Mutations in a minibinder against Lacticaseibacillus manihotivorans acetyl-CoA carboxylase

A phenylalanine on a target loop was the most distinctive residue of the site: in the starting model, its ring was touched by both the first and third helices of a 63-residue binder. The target was acetyl-CoA carboxylase from Lacticaseibacillus manihotivorans, possibly a single domain of it. All structures and effects on binding were computed, and none was tested by experiment.

Target sequence: MVKRAQAQAASGSSESVRCGQAVIAAQPCALAVMDSYYMMGSLGQVAGERLCRLFERATAQRLAVVIVTASGGARMQEGIQSLMQMAKISAARALHVQAGLPYFVVLSDPTMGGVCASFAMQGDVTLAEPHARVGFTGRRVIEATLHNKLPASFQQAEQVMATGFIDAIVPRAQLKARLALLLQLHQEVCHA

Starting binder: PSLTEFERKEFIKMFEKPVEFQAKMAGESPKDIEKELKELEEELKGLEIEELFKKFKEFLENA

Modelled complex:
């Protein structure tokens, strides 16, 4: 048992998302990378505030936003505060859109629940890694899974792409090149 | 703890996205999806902010 590390995680001093300004193949952007290992990838107040600040700073500095998502959803132990953060992220994203700036998403396994509802399915271009689970795992889905009523492909990136929510499935080794191309093609709007 | 009017509108859109997603995954027609989203929007318009949060949490837990 890792007593001190788990106490730090329980206190909320560690993060499920790392945010910052980055350069992808000479193209600047505001980048967030979510970590599904931290607190089961849940979105809490700290992660939510960092994502809000990412969008706000990107809007002010006229940067594209790139988010690599990996989350099981809202952090239930933070209750209504987690839900309020999702609404604030959605609003910050909407202001970034109003500024005419691009937002690209990479869906990694898994990307679920309130994360899908608030920002992960809102990209101007949405990419997904092969076989990433994307969607919702509420009681109805759990019960159907237990009774073998859902196909193995249910809510995998390939199925979700067929409905139009994902623009392309891109293996991890090719993500940097694809993001660089998207940033390059959209760079003129960031300088307007 | 309240949301601005702009944040409230964005929260309502957050509610619509999972409904649209689930309907498309189920193979519902575009006409049926549009009707369902319109009905949802009208239902949410009349709710107070605490009711919206409660309903969204229940939706996520049951979806």
């Amino acid at each position: 048992m890792v007593k001190r590390a788990q106490a730090q995680a329980a206190s909320g001093s560690s993060e499920s998302v790392r945010c910052g300004q980055a350069v992808i193949a000479a193209q600047p952007c505001a980048l967030a990378v979510m970590d599904s290992y931290y607190m089961m990838g849940s979105l809490g107040q700290v992660a939510g505030e960092r994502l809000c600040r990412l969008f706000e700073r990107a809007t002010a500095q006229r940067l594209a936003v790139v988010i690599v998502t990996a989350s099981g959803g809202a952090r239930m132990q933070e209750g209504i505060q987690s839900l309020m953060q999702m609404a604030k992220i959605s609003a910050a994203r909407a202001l970034h859109v109003q500024a005419g700036l691009p937002y690209f998403v990479v869906l990694s396994d898994p990307t679920m629940g309130g994360v899908c509802a608030s920002f992960a399915m809102q990209g101007d271009v949405t990419l997904a890694e092969p076989h990433a689970r994307v969607g919702f795992t509420g009681r109805r889905v759990i019960e159907a899974t237990l009774h073998n009523k859902l196909p193995a492909s249910f809510q995998q990136a390939e199925q979700v792409m067929a409905t139009g929510f994902i623009d392309a499935i891109v293996p991890r080794a090719q993500l940097k090149a694809r993001l660089a191309l998207l940033l390059q093609l959209h760079q003129e709007v960031c300088h307007a | 703890p309240s949301l601005t009017e702009f944040e409230r509108k964005e929260f309502i859109k957050m509610f619509e996205k999972p409904v649209e997603f689930q309907a498309k995954m189920a193979g519902e027609s575009p006409k049926d999806i549009e009707k369902e989203l319109k009905e949802l929007e009208e239902e949410l318009k009349g709710l107070e902010i605490e009711e919206l949060f409660k309903k969204f949490k229940e939706f996520l837990e049951n979806a």

That phenylalanine was target F136. Binder helix 1 ran from target A91, A94 and L95, past A117 and M121, to F136 and F165. Helix 3 lay against target I80, L83 and M84, and its end formed backbone hydrogen bonds with target R139 and R140. Each variant carried one binder mutation and was compared with the template, meaning the best design up to that point.

Variant 1. K17→V was predicted to stabilize the complex. In helix 1, the lysine had rested against target Q122, whereas the valine met target A117. Pairing a compact nonpolar side chain with an alanine plausibly served better than the lysine's contact had. Elsewhere, binder K24 reached target T163, while binder E10 lost its hydrogen bond to target S90 and binder M14 left target A87. V17 was carried into the template.

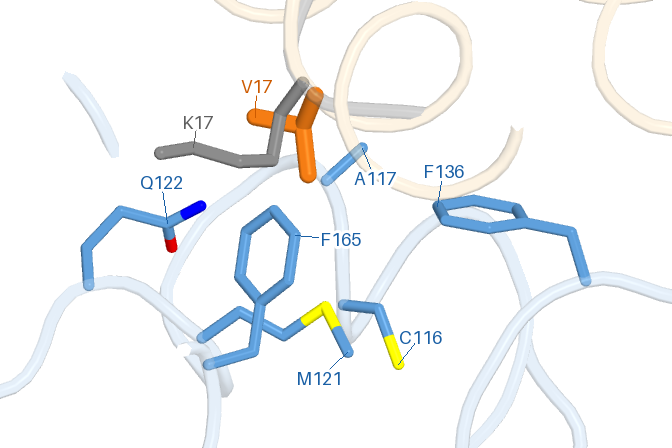
K17→V near target A117, M121 and Q122, with the old side chain in gray, the new one in orange and target residues in blue. In every panel, a dashed line is a polar contact in that particular model; a bond that most other predictions lack is treated as absent in the text.

Variant 2. For E20→Y, the prediction was neutral. The glutamate in helix 1 had leaned on target F165, and the tyrosine did the same without finding another partner. The hydrogen bond from binder E10 to target S90 returned, as did the contact between binder M14 and target A87. An aromatic ring apparently offered F165 no more from this position than the glutamate's short carbon chain did. The template kept E20.

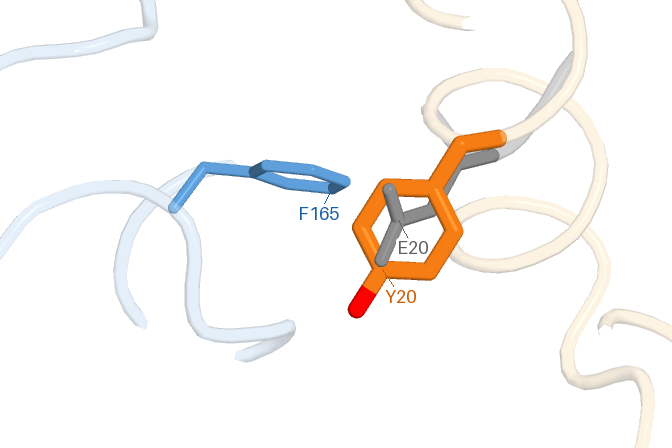
E20→Y beside target F165.

Variant 3. K24→N came out far behind in the prediction. The lysine, further along helix 1, had lain against target T163 and F165. With asparagine, the binder could not be placed reliably on the target, so there were no new contacts to interpret. Lysine offers a long hydrocarbon stem as well as a charge, and the shorter amide may have lacked the reach to replace it. K24 stayed.

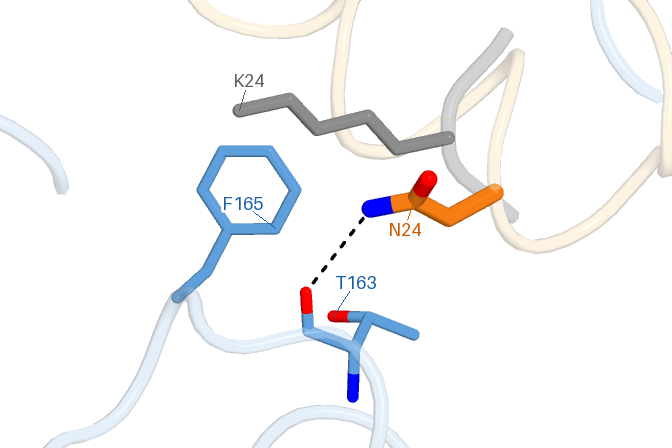
K24→N with target T163 and F165.

Variant 4. A large predicted loss followed F56→K. From helix 3, the phenylalanine had covered target L83 and A117, both nonpolar. The lysine variant gave no trustworthy model of the complex. Removing a broad ring and bringing a charge to a hydrophobic patch was a likely cause, though the models could not confirm it. The mutation was dropped.

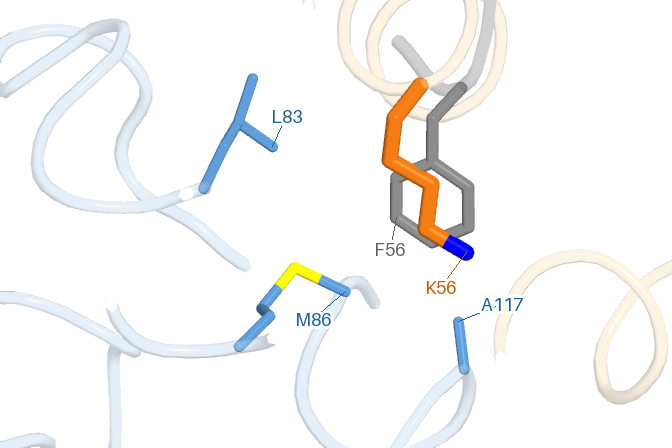
F56→K facing target L83, M86 and A117.

Variant 5. A63→S left the predicted stability essentially unchanged. The alanine at the binder's C-terminus had formed a backbone hydrogen bond with target G138, while the serine lay against target F136 instead. A backbone bond needs no particular side chain, so the switch may have reflected a mobile chain end with comparable resting places. The template retained A63.

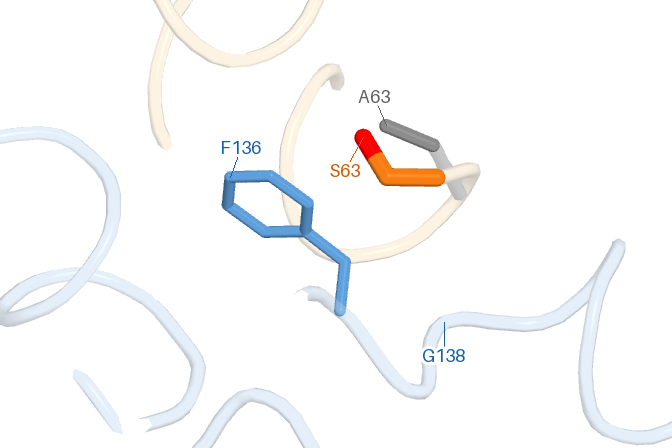
A63→S near target F136 and G138.

Variant 6. The predicted effect of E10→S was negative. The glutamate in helix 1 had stretched across target S90, A91 and A94. Serine kept S90 and A91 but fell short of A94, and binder L3 also lost touch with target K88. The template's E10 had no hydrogen bond to S90 to give up, so the cost probably came from covering less of this target helix with a shorter side chain. E10 was kept.

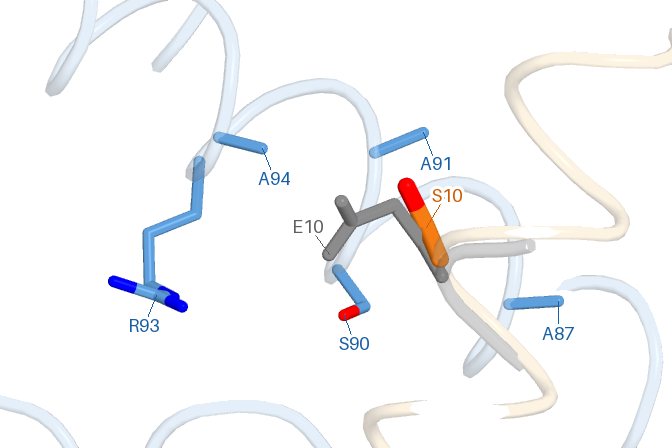
E10→S alongside target S90, A91 and A94.

Variant 7. F21→L was predicted to be strongly deleterious. The phenylalanine in helix 1 had been nested among target M121, G135, F136, Q155, V160 and F165. Leucine held on to F136 and F165 and picked up T163, but lost the rest, and binder M25 came away from T163. Hydrophobicity alone seemed insufficient here: a smaller, branched side chain could not fill the pocket as the flat ring had. The template was unchanged.

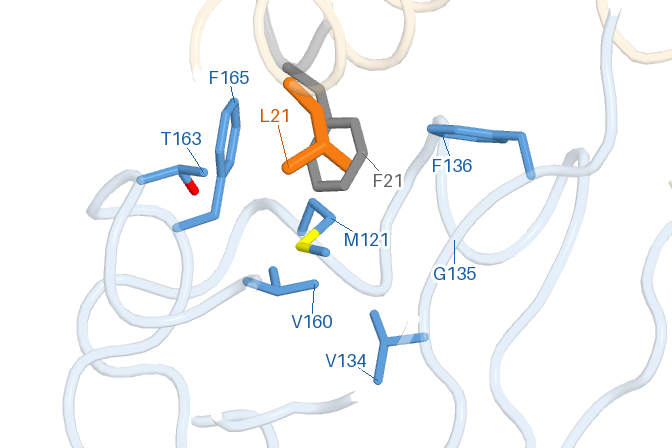
F21→L among target M121, G135, F136, V160, T163 and F165.

Variant 8. F21→W also came out far behind in the prediction. No dependable binding arrangement emerged, so it was unclear whether tryptophan could keep any of the phenylalanine's contacts around target M121, F136 and F165. The fused rings may have been too bulky for the pocket. Together with the leucine result, this suggested a requirement for shape and size that aromaticity alone did not meet. F21 remained.

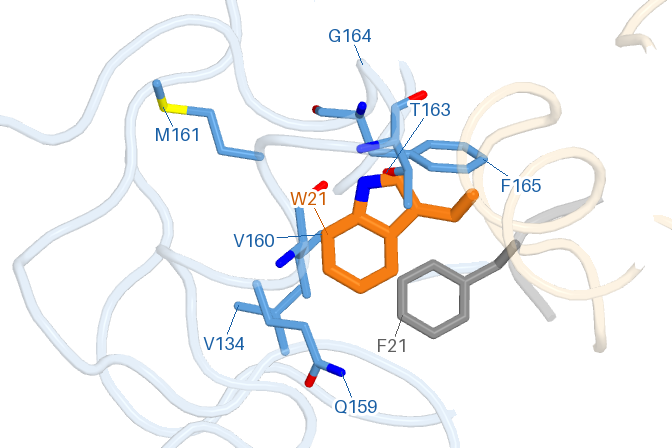
F21→W, with the variant laid onto the earlier design's pose, near target V134, V160, T163 and F165.

Variant 9. L60→H was predicted to destabilize the complex severely. Near the end of helix 3, the leucine had fitted against target G114 and F136. Histidine retained only F136, and although binder F56 now touched G114, this did not compensate. A glycine leaves its surface open to close nonpolar contact, which a rigid, polar imidazole was probably less able to provide. The leucine was retained.

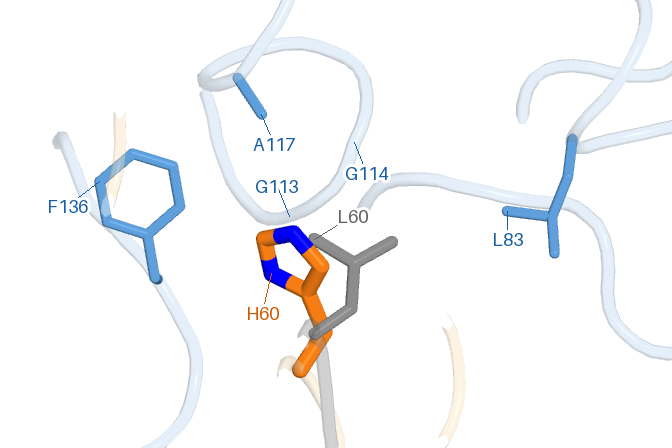
L60→H near target G114, A117 and F136.

Variant 10. V17→R brought a predicted gain. The valine had touched only target A117. Arginine gave that up, extended along target M121 and F165, and donated a hydrogen bond to the M121 backbone. Binder F11 also gained contact with target M86, and binder P18 with M121. The original lysine had been positively charged too, so the advantage more likely lay in arginine's reach and the hydrogen-bonding geometry of its flat guanidinium group than in charge itself. R17 entered the template.

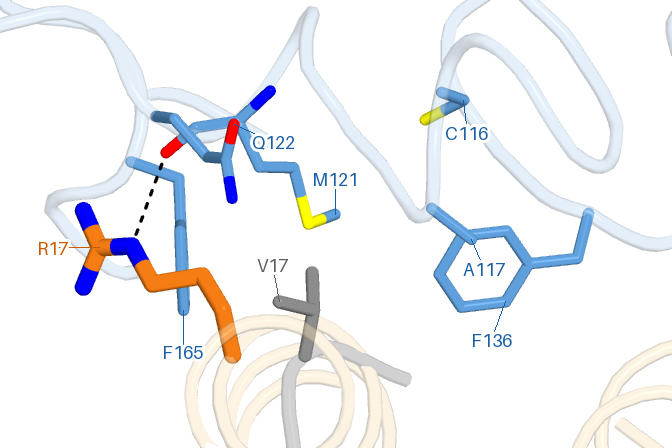
V17→R with target A117, M121, Q122 and F165.

Variant 11. With F53→Y, the predicted effect was strongly negative. The phenylalanine in helix 3 had sat against target I80, L83 and M84, a wholly hydrophobic cluster. Tyrosine kept I80 and L83 but lost M84, and binder F11 separated from target M86. The added hydroxyl presumably had no polar partner there and may have displaced the ring. F53 was left in place.

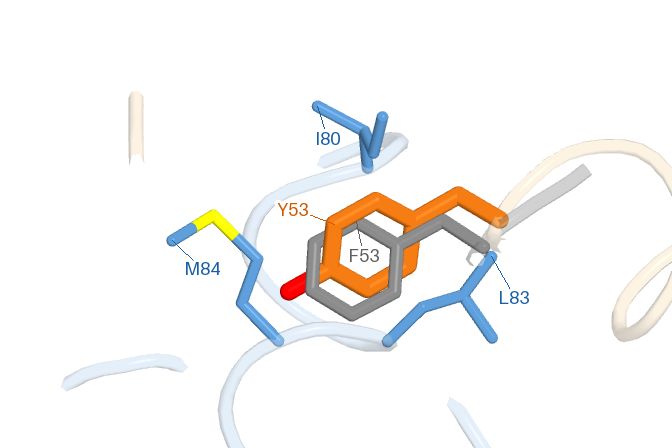
F53→Y against target I80, L83 and M84.

Variant 12. K24→S produced a large predicted loss. In this template, the lysine lay against target T163 and hydrogen-bonded to its backbone, whereas the serine made no consistent contact with the target. The losses spread: binder F11 left target M86, P18 left M121, and F56 left L83. As with asparagine, a short polar side chain seemed unable to span the gap, and losing this anchor may have loosened the whole interface. The template kept its lysine.

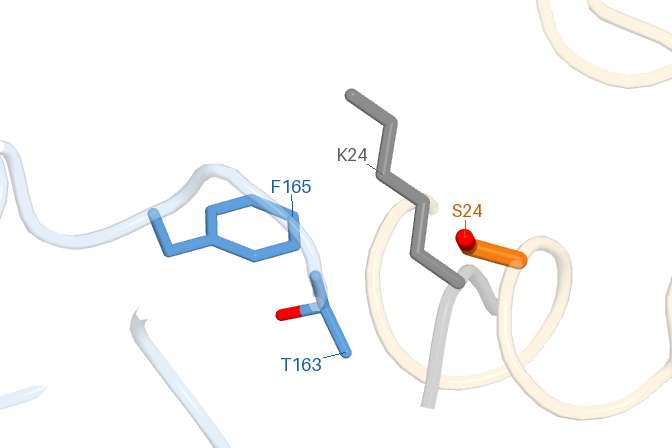
K24→S beside target T163 and F165.

Variant 13. F6→R was predicted to be highly deleterious. Early in helix 1, the phenylalanine had covered target A91, A94 and L95, and arginine reached only A91 and L95. Binder E7 gained target K88 and binder M14 gained target A87 and A117, but E10 lost A94, F11 lost M86 and R17 lost F165. With neither position 6 nor 10 covering A94, the nonpolar patch was probably less well buried, and it offered little to a charged group. The mutation was not kept.

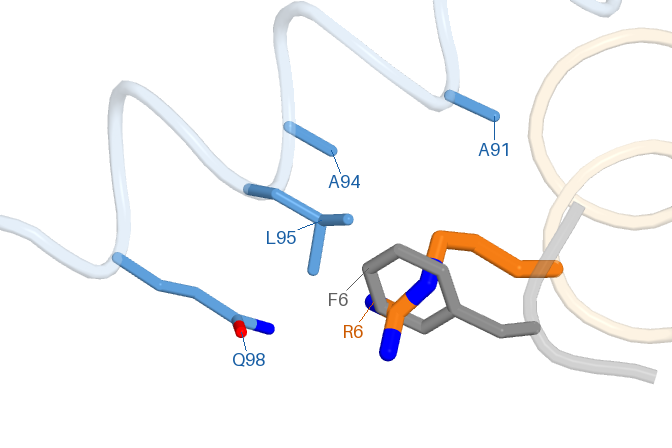
F6→R over target A91, A94, L95 and Q98.

Variant 14. P18→A came out far ahead in the prediction. The proline had touched target A117, M121 and F136, while the alanine touched only A117. Binder L3 also lost target K88, and binder F11 lost target M86. At the end of helix 3, however, binder E61 regained its backbone hydrogen bond with target R139, and binder N62 hydrogen-bonded to the same residue. The local contacts did not explain the gain. Proline lacks the backbone NH that a helix uses for hydrogen bonding, so alanine may have let helix 1 adopt a more regular shape and seated the whole binder better. A18 joined the template.

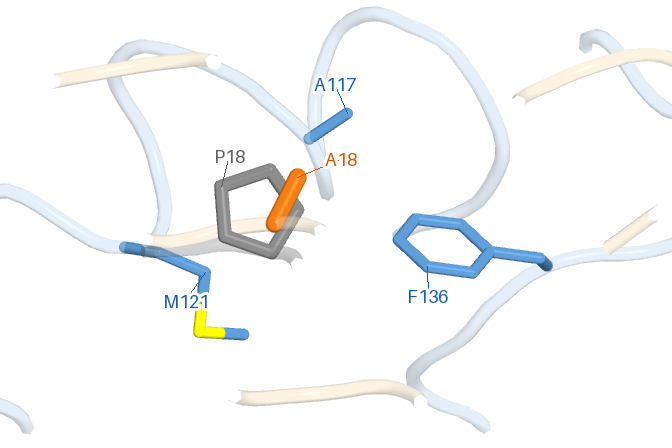
P18→A near target A117, M121 and F136.

Variant 15. F21→Y was predicted to be neutral. Tyrosine preserved the ring's contacts with target M121, G135, F136, V160 and F165, lost C116, and added a hydrogen bond to the backbone of target V134. Binder K24 also regained target F165. Unlike the hydroxyl at position 53, this one found a partner, which may have just offset the cost of burying it. The template kept F21.

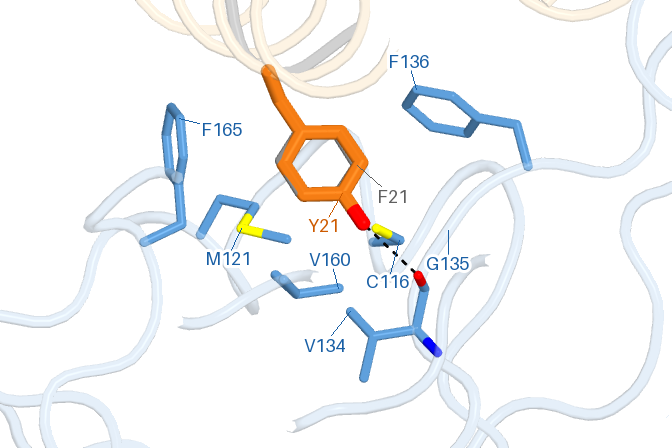
F21→Y among target C116, M121, V134, G135, F136, V160 and F165.

The best design overall was variant 14, which differed from the start by K17→R, reached by way of valine, and P18→A. It came out far ahead of the starting binder in the prediction, and its interface was modeled with confidence.

Final binder: PSLTEFERKEFIKMFERAVEFQAKMAGESPKDIEKELKELEEELKGLEIEELFKKFKEFLENA

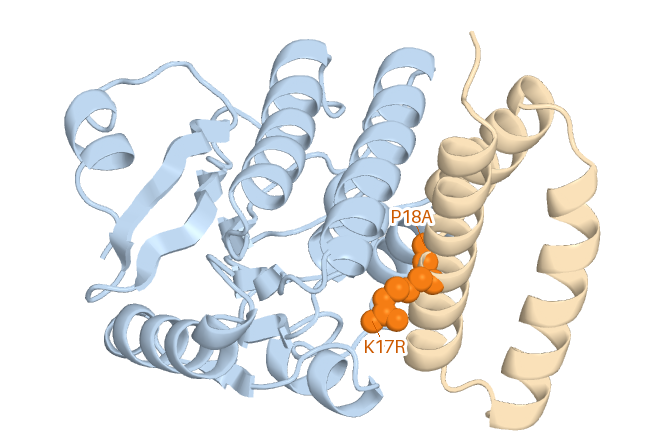
The whole final complex, with the target in pale blue, the binder in pale orange and the side chains that differ from the start, R17 and A18, as orange spheres.

The predictions favored a binder that covered this target's hydrophobic patches with closely fitting side chains. Binder position 21 needed a single aromatic ring, phenylalanine or tyrosine, in the pocket lined by target M121, F136, V160 and F165. Phenylalanine was preferred at 6 over target A91, A94 and L95, at 53 against I80, L83 and M84, and at 56 against L83 and A117, with leucine at 60 beside F136.

Around these, the predictions favored long side chains: arginine at 17 bonding to the target M121 backbone, lysine at 24 reaching target T163, and glutamate at 10 extending to target A94. Alanine was much preferred to proline at 18, within helix 1. Positions 20 and 63 each tolerated the one substitution tried. The changes to avoid, on these predictions, were charged or more polar replacements at 6, 53, 56 and 60, shorter side chains at 10 and 24, and a side chain as small as leucine or as large as tryptophan at 21.